The target is large ribosomal subunit protein uL10 from Thermotogales.

Target sequence: MLTRKQKELLVEELSAIFEKSSLILFSDYKGLNVEQITKLRRKLREKLANGARYRVIKNSVAYLALKKAGYSVDEIEEVFSGPLAILYVEEGDPIEAIKIIYDFSKETKGLPSFKGLYLDGRFFDAEEVENLSKLPSKEQLLAMVVSGVQGPIRGFVNVLSGTLKSLLYALNAIKDKKSE

Starting binder: SEEEEYAFLVALSEYVVREVKEVLGEDLAEEVERKFNKALEKFRKEGESYEEALEDFNEIIADAKRKADEELRRLQ

Predicted structure:
Amino acid sequence: MLTRKQKELLVEELSAIFEKSSLILFSDYKGLNVEQITKLRRKLREKLANGARYRVIKNSVAYLALKKAGYSVDEIEEVFSGPLAILYVEEGDPIEAIKIIYDFSKETKGLPSFKGLYLDGRFFDAEEVENLSKLPSKEQLLAMVVSGVQGPIRGFVNVLSGTLKSLLYALNAIKDKKSE
Amino acid sequence: SEEEEYAFLVALSEYVVREVKEVLGEDLAEEVERKFNKALEKFRKEGESYEEALEDFNEIIADAKRKADEELRRLQ
Repeated sequence: MLTRKQKELLVEELSAIFEKSSLILFSDYKGLNVEQITKLRRKLREKLANGARYRVIKNSVAYLALKKAGYSVDEIEEVFSGPLAILYVEEGDPIEAIKIIYDFSKETKGLPSFKGLYLDGRFFDAEEVENLSKLPSKEQLLAMVVSGVQGPIRGFVNVLSGTLKSLLYALNAIKDKKSE
Repeated sequence: SEEEEYAFLVALSEYVVREVKEVLGEDLAEEVERKFNKALEKFRKEGESYEEALEDFNEIIADAKRKADEELRRLQ
């Protein structure tokens, strides 16, 4: 059990992390063994290096850290019930992280299960994880071009990526409606 | 370089046109393609900067998004 001082320091650390994070994804890790959690962490490290982490965090600590970071966590209190592990992305492409954990869950019989996420400050519930995983990552857009890795991509990110993401989300929603 | 920027813009335009065609149909995809081709011509032949070409692309993509939103509303 953490001392009061240790808890306060952890809340401060996580609050600073969450302020910087483009993705904060809430999951229930129950049913995952150590080998599986290690595999998920390895997949995240391979694509996002130190920019993404998957951590088991006590509900009280996560709640306080997110509240301190300015999130309206009172509206999602159910997230902070039961086992909790958080995938957060401070650096790199949050869509790639969503793709990794979604694909991992499909490979592992639906584990971890999702509780919701914040993407760029906006909350999405658990059922939106699949839709968000369908968006092209920066890496996928790079694979569509012949060369010139950093220059043209940087301009794209600065000007177009938000608008393109919005279009593709709408197109995917239409495809999903038509296949119902 | 300008050649790299042009190649990237061409690839991006082809990707968007394909996605629009698959979901919203040929007529809108042809309209979007014509707008991209015009923007590419401005960049390649009329001296428009890469940043200006990206802004032209942004407008084209935003318009396509508005039409996708209309279709989504109709399906709901």

All structures and binding effects below are predicted by computation, and none has been measured in a lab.

The first mutant is Glu55Met/Ala62Met, and the predicted call is that binding is flat. Both positions lie on the binder's third helix, where Glu55 only grazes the target's Val159 and Ala62 its Thr163. The methionines cannot be placed reliably, so their contacts are unknown. The starting design remains the parent sequence.

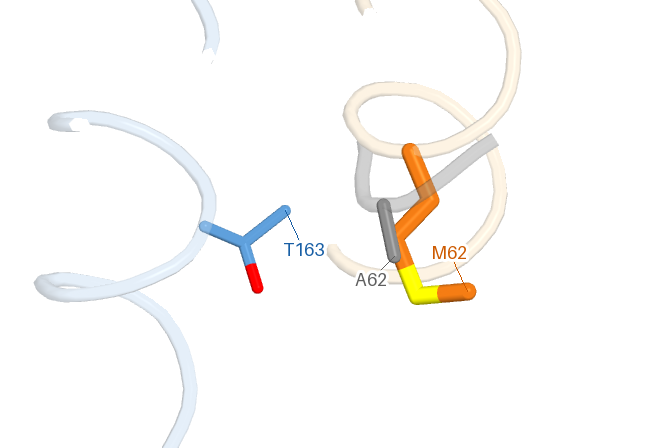
Ala62Met near the target's Thr163, with the old side chain in gray, the new one in orange and target residues in blue. Dashes in these pictures mark polar contacts in a single prediction; the text counts only contacts that most of the models share.

With Ala11Met, the binder is expected to hold the target much as before. Ala11, on the first helix, rests against the target's Met144 and Val145, whereas the methionine meets Ile95 and Leu135. Binder Tyr6 and Val10 also pick up the target's Arg122. The helix seems to trade one greasy patch for another without net profit, and the substitution is not kept.

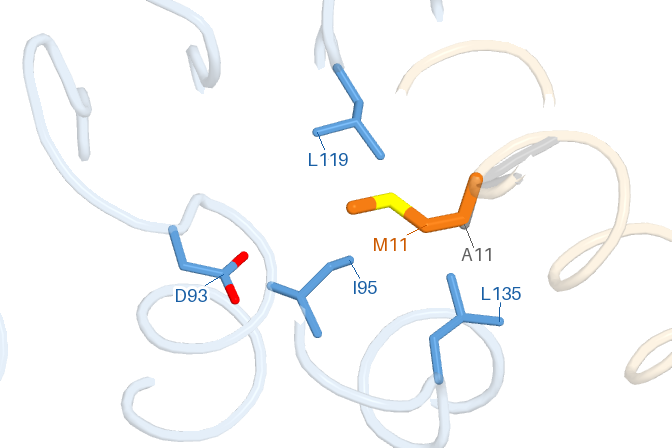
Ala11Met with the target's Asp93, Ile95, Leu119 and Leu135, the old binder superimposed on the new pose.

The predicted affinity for Lys65Ser is essentially unaltered. The lysine, on the third helix, lies along the target's Ser166 and Leu167, and the position of the serine is uncertain. That contact may be dispensable, but the parent sequence keeps its lysine.

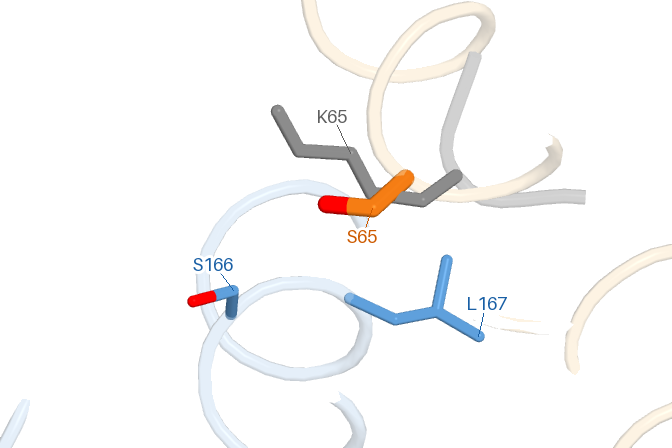
Lys65Ser beside the target's Ser166 and Leu167.

For Glu14Phe, the computed call is that binding is sharply up. Glu14, on the first helix, has no consistent partner, but the phenylalanine settles against the target's Pro94 and Asp120. Aromatic rings sit well on proline, and the change also removes a negative charge that could repel the aspartate.

The neighbors rearrange too. Binder Tyr15 leaves the target's Leu168, hydrogen-bonds to Asp93 and leans on Lys138, while binder Phe8 and Leu12 let go of the target's Pro152 and Phe156, respectively. The ring probably helps seat the helix in a better position. This mutant becomes the parent sequence.

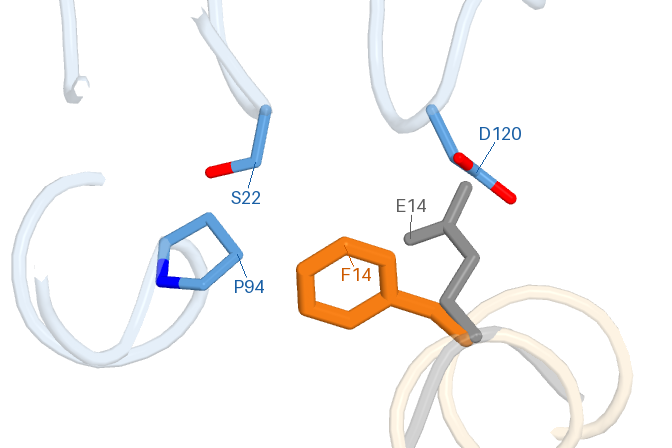
Glu14Phe with the target's Ser22, Pro94 and Asp120, the old binder superimposed on the new pose.

With Ala11Met/Glu30Arg, the binder is predicted to bind far more avidly. In this parent, Ala11 only just reaches the target's Leu135, while methionine nestles among Ile95, Leu135 and Pro136, a nonpolar patch well suited to a long, flexible side chain. Binder Tyr6 gains a hydrogen bond to the target's Arg122, and binder Ala7 meets Phe124. Position 30, on the second helix, has no stable target contact as either residue.

The contacts point to methionine, which may pay off only once Phe14 has seated the helix. Still, it is not tested alone in this background, and the charge reversal could contribute. Both substitutions join the parent sequence.

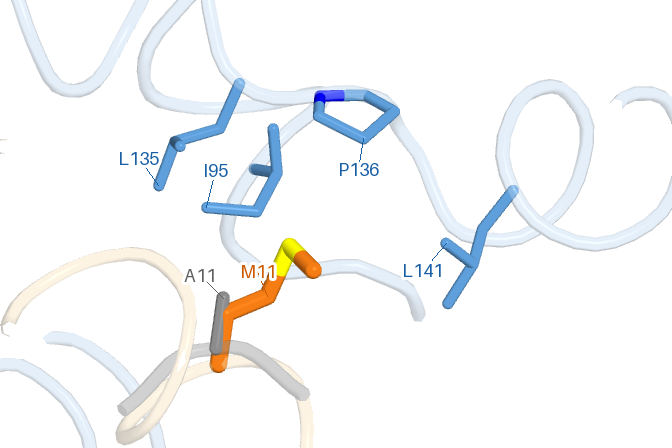
Ala11Met among the target's Ile95, Leu135, Pro136 and Leu141.

Modelled affinity for Tyr15Glu is severely compromised. This first-helix tyrosine hydrogen-bonds to the target's Asp93 and to the backbone of Lys138, and it lies against both residues as well as Leu141. The glutamate cannot be located with any confidence, so the explanation is tentative: it lacks the broad ring and would bring a negative charge toward Asp93. Tyr15 stays.

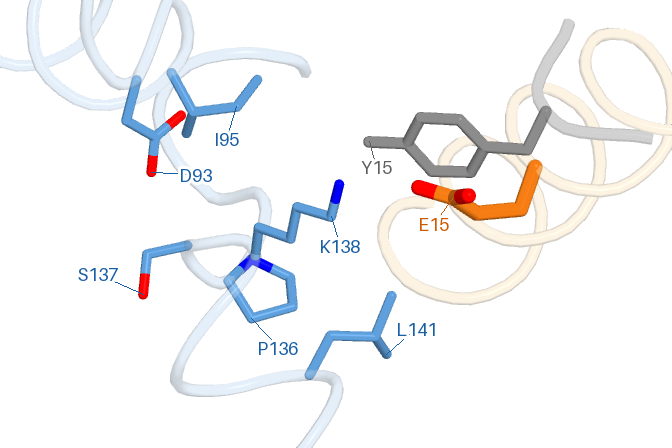
Tyr15Glu with the target's Asp93, Ile95, Pro136, Ser137, Lys138 and Leu141.

On Met11Val/Asn58Asp, the prediction is that binding is far down. Valine still touches the target's Ile95 and Leu135 but falls short of Pro136, and binder Ala7 loses the target's Phe124. On the third helix, aspartate preserves the asparagine's contacts with the target's Leu160 and Thr163, hydrogen bond included. A shorter, branched residue at 11 may fill the patch poorly, or a charge beside Leu160 may be costly to bury. The two effects cannot be separated, and neither substitution is kept.

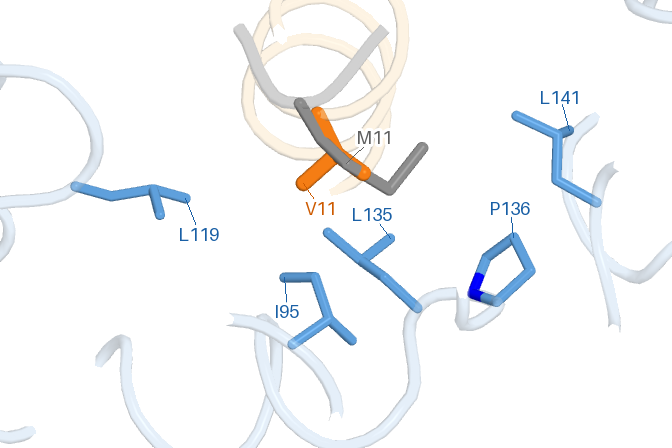
Met11Val with the target's Ile95, Leu119, Leu135, Pro136 and Leu141.

With Ala68Met, the model has the binder gripping much less avidly. Ala68, on the third helix, skims the target's Leu167, Ala170, Leu171 and Ile174. Methionine engages them fully, and binder Glu19 gains a salt bridge to the target's Lys175. However, binder Leu24 loses the target's Leu171, and binder Ala64 loses Leu167. My reading is that the helices already fit closely, so extra bulk displaces existing packing. The alanine is retained.

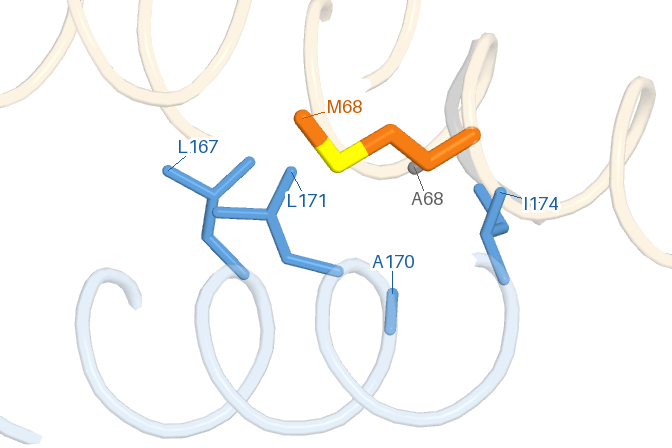
Ala68Met against the target's Leu167, Ala170, Leu171 and Ile174.

Predicted affinity for Phe14Arg is also badly compromised. In the parent sequence, the ring covers the target's Ser22, Pro94 and Asp120. Arginine forms a salt bridge with Asp120 but gives up the serine and proline, and binder Tyr6 and Ala7 come away from the target's Phe124. Since both glutamate and arginine fare much worse than phenylalanine, this site appears to value a nonpolar face over either charge. Phe14 stays.

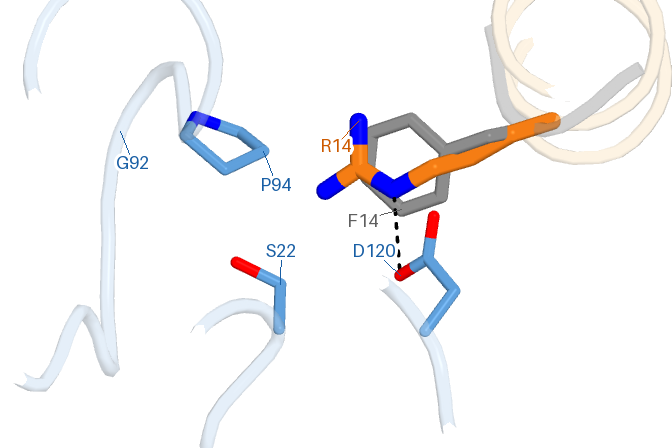
Phe14Arg with the target's Ser22, Gly92, Pro94 and Asp120.

The computed verdict on Glu3Gly is that binding is flat. Glu3, near the start of the first helix, touches the target's Glu128, putting like charges close together. Glycine removes the repulsion along with most of the contact, merely brushing the target's Glu128 and Asn131. Those effects may cancel, or both may be small at this exposed end. The parent sequence is unchanged.

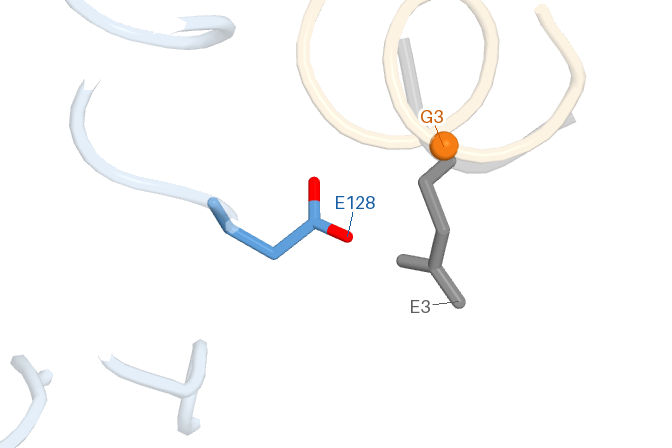
Glu3Gly near the target's Glu128.

With Arg18Gln, the binder is expected to bind more avidly. Arg18, on the first helix, hydrogen-bonds to the backbone of the target's Gly92, whereas glutamine makes no lasting target contact. Meanwhile, binder Glu19 moves against the target's Lys138. Removing a nearby positive charge may make that lysine easier to approach, though the contacts do not prove it. Gln18 enters the parent sequence.

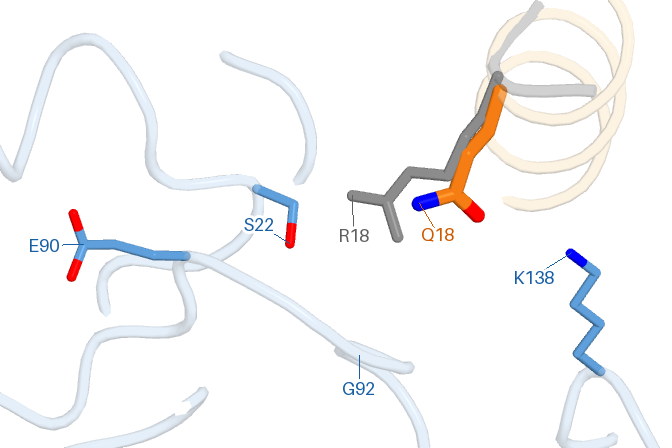
Arg18Gln with the target's Ser22, Glu90, Gly92 and Lys138.

For Phe8Ser, modelled affinity is about the same. The first-helix phenylalanine lies against the target's Ile153 and Phe156, while serine makes only glancing contact with Leu135 and Ile153. Losing so much hydrophobic surface would usually cost something, and the contacts do not explain why it is tolerated here. The parent sequence keeps Phe8.

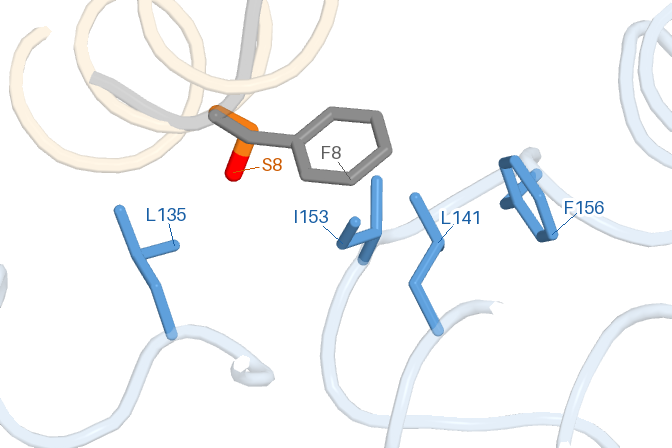
Phe8Ser with the target's Leu135, Leu141, Ile153 and Phe156.

The prediction for Leu24Gln is that binding stays level. Leu24, at the end of the first helix, touches the target's Leu171. Glutamine maintains that contact and adds Ile174, while binder Glu71 gains a salt bridge to the target's Lys178 and binder Val23 loses Lys175. Glutamine's methylene groups can probably stand in for leucine, with the amide left near solvent. The substitution is not carried forward.

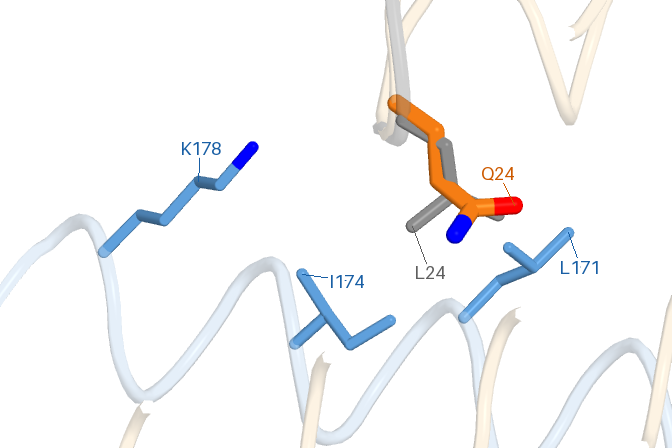
Leu24Gln with the target's Leu171, Ile174 and Lys178.

With Ala7Tyr, the binder is predicted to bind far less avidly. Ala7 sits against the target's Phe124. Tyrosine extends from there to Glu128, Asn131 and Leu135, and hydrogen-bonds to Glu128. However, binder Tyr6 loses the target's Phe124, and binder Glu4 loses Asn131. The large ring may prop the start of the first helix out of its preferred position, outweighing the added contacts. Ala7 stays.

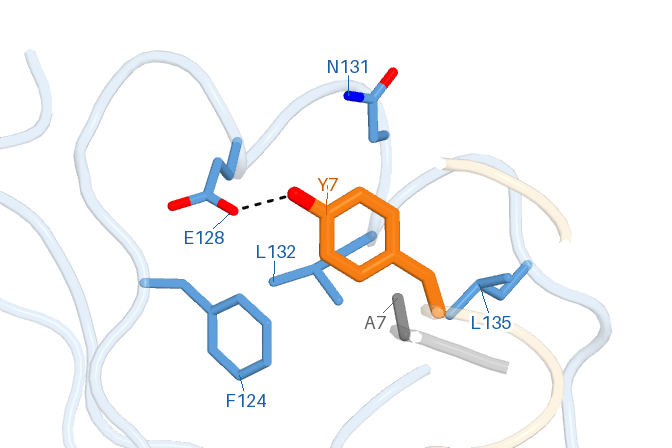
Ala7Tyr with the target's Phe124, Glu128, Asn131, Leu132 and Leu135.

Computed affinity for Val16Phe/Leu24Met is compromised. Val16, on the first helix, is at the edge of contact with the target's Leu164 and Leu167. Phenylalanine presses on Leu164, and binder Glu19 shifts from the target's Lys138 to Leu171. Methionine at 24 touches the target's Leu171 just as leucine does. Because position 24 tolerates glutamine, crowding at 16 is the likelier cause, but this mutant does not isolate it. Both substitutions are dropped.

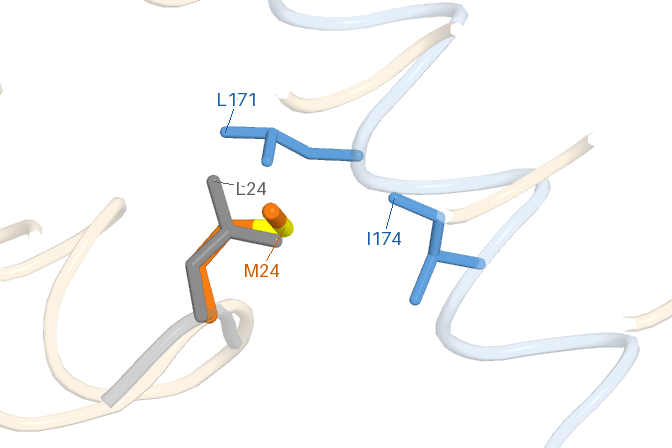
Leu24Met beside the target's Leu171 and Ile174.

For Leu12Asn, the predicted call is that binding is down. Both side chains lightly touch the target's Leu141, Leu160 and Leu164, and binder Val10 loses the target's Leu119. The direct contacts explain little, but a polar amide is a poor match for leucine surroundings, and asparagine may also weaken the first helix. Leu12 is retained.

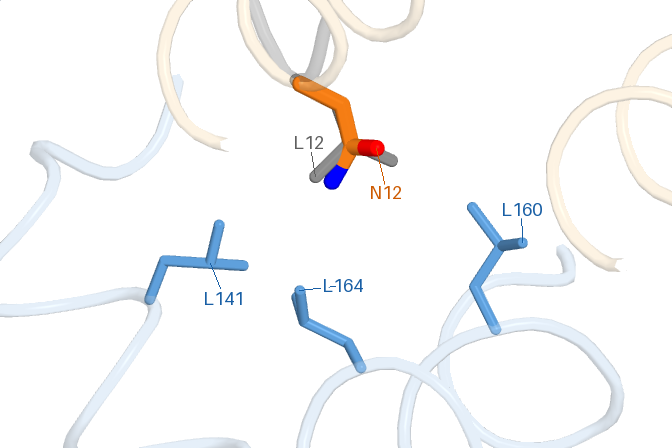
Leu12Asn with the target's Leu141, Leu160 and Leu164.

With Val16Asp, the binder is expected to bind less avidly. Valine skirts the target's Leu164 and Leu167, aspartate grazes only Leu164, and binder Glu19 again loses the target's Lys138. A carboxylate is probably unwelcome beside these leucines. Together with the phenylalanine mutant, this suggests a preference for a modest nonpolar residue, and Val16 stays.

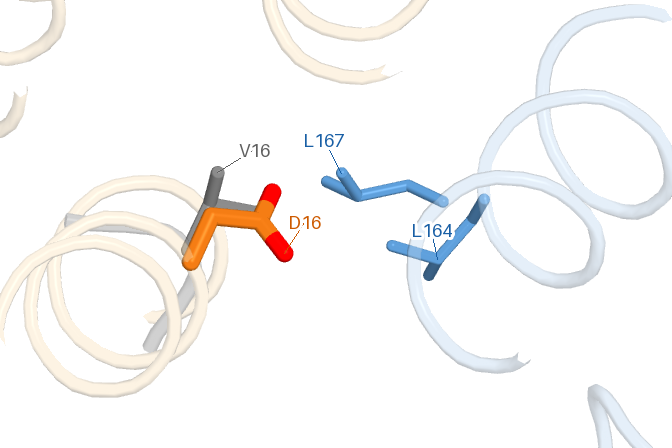
Val16Asp near the target's Leu164 and Leu167.

The best design overall carries Ala11Met/Glu14Phe/Arg18Gln/Glu30Arg. It has a confidently modelled interface and is predicted to bind far better than the starting binder.

Final sequence: SEEEEYAFLVMLSFYVVQEVKEVLGEDLAREVERKFNKALEKFRKEGESYEEALEDFNEIIADAKRKADEELRRLQ

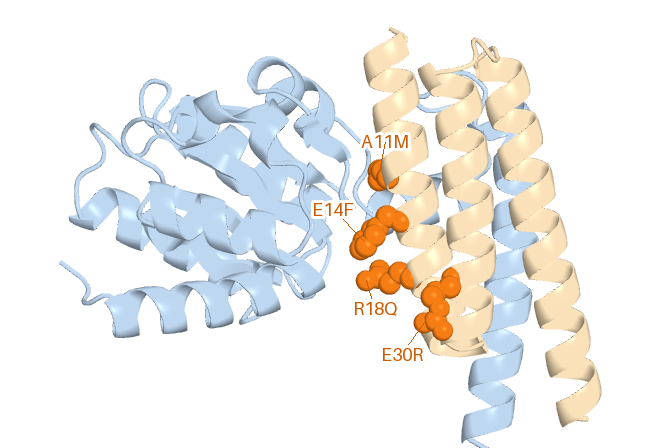
The final complex, with the target in pale blue, the binder in pale orange and the side chains that differ from the start as orange spheres.

The predictions favor a binder anchored through the middle of its first helix. They call for an aromatic ring at 14 over the target's Pro94, and a tyrosine at 15 that hydrogen-bonds to the target's Asp93 and Lys138 backbone. With those in place, they appear to favor a long hydrophobic residue at 11 against the target's Ile95, Leu135 and Pro136, although its share is never isolated. Neutral glutamine is preferred to arginine at 18, where it accompanies a salt bridge from binder Glu19 to the target's Lys138.

The third helix supplies a further contact surface, with binder Leu54, Phe57, Ile61 and Leu72 lying along the target between Gly155 and Ile174, though these residues go untested. Binder positions 3, 8, 24, 55, 62 and 65 tolerate the changes tried. The predictions favor keeping 7 and 68 small and 12 and 16 nonpolar, and they argue against charge at 14, an acid at 15, and bulk that gains new contacts by displacing an existing close fit.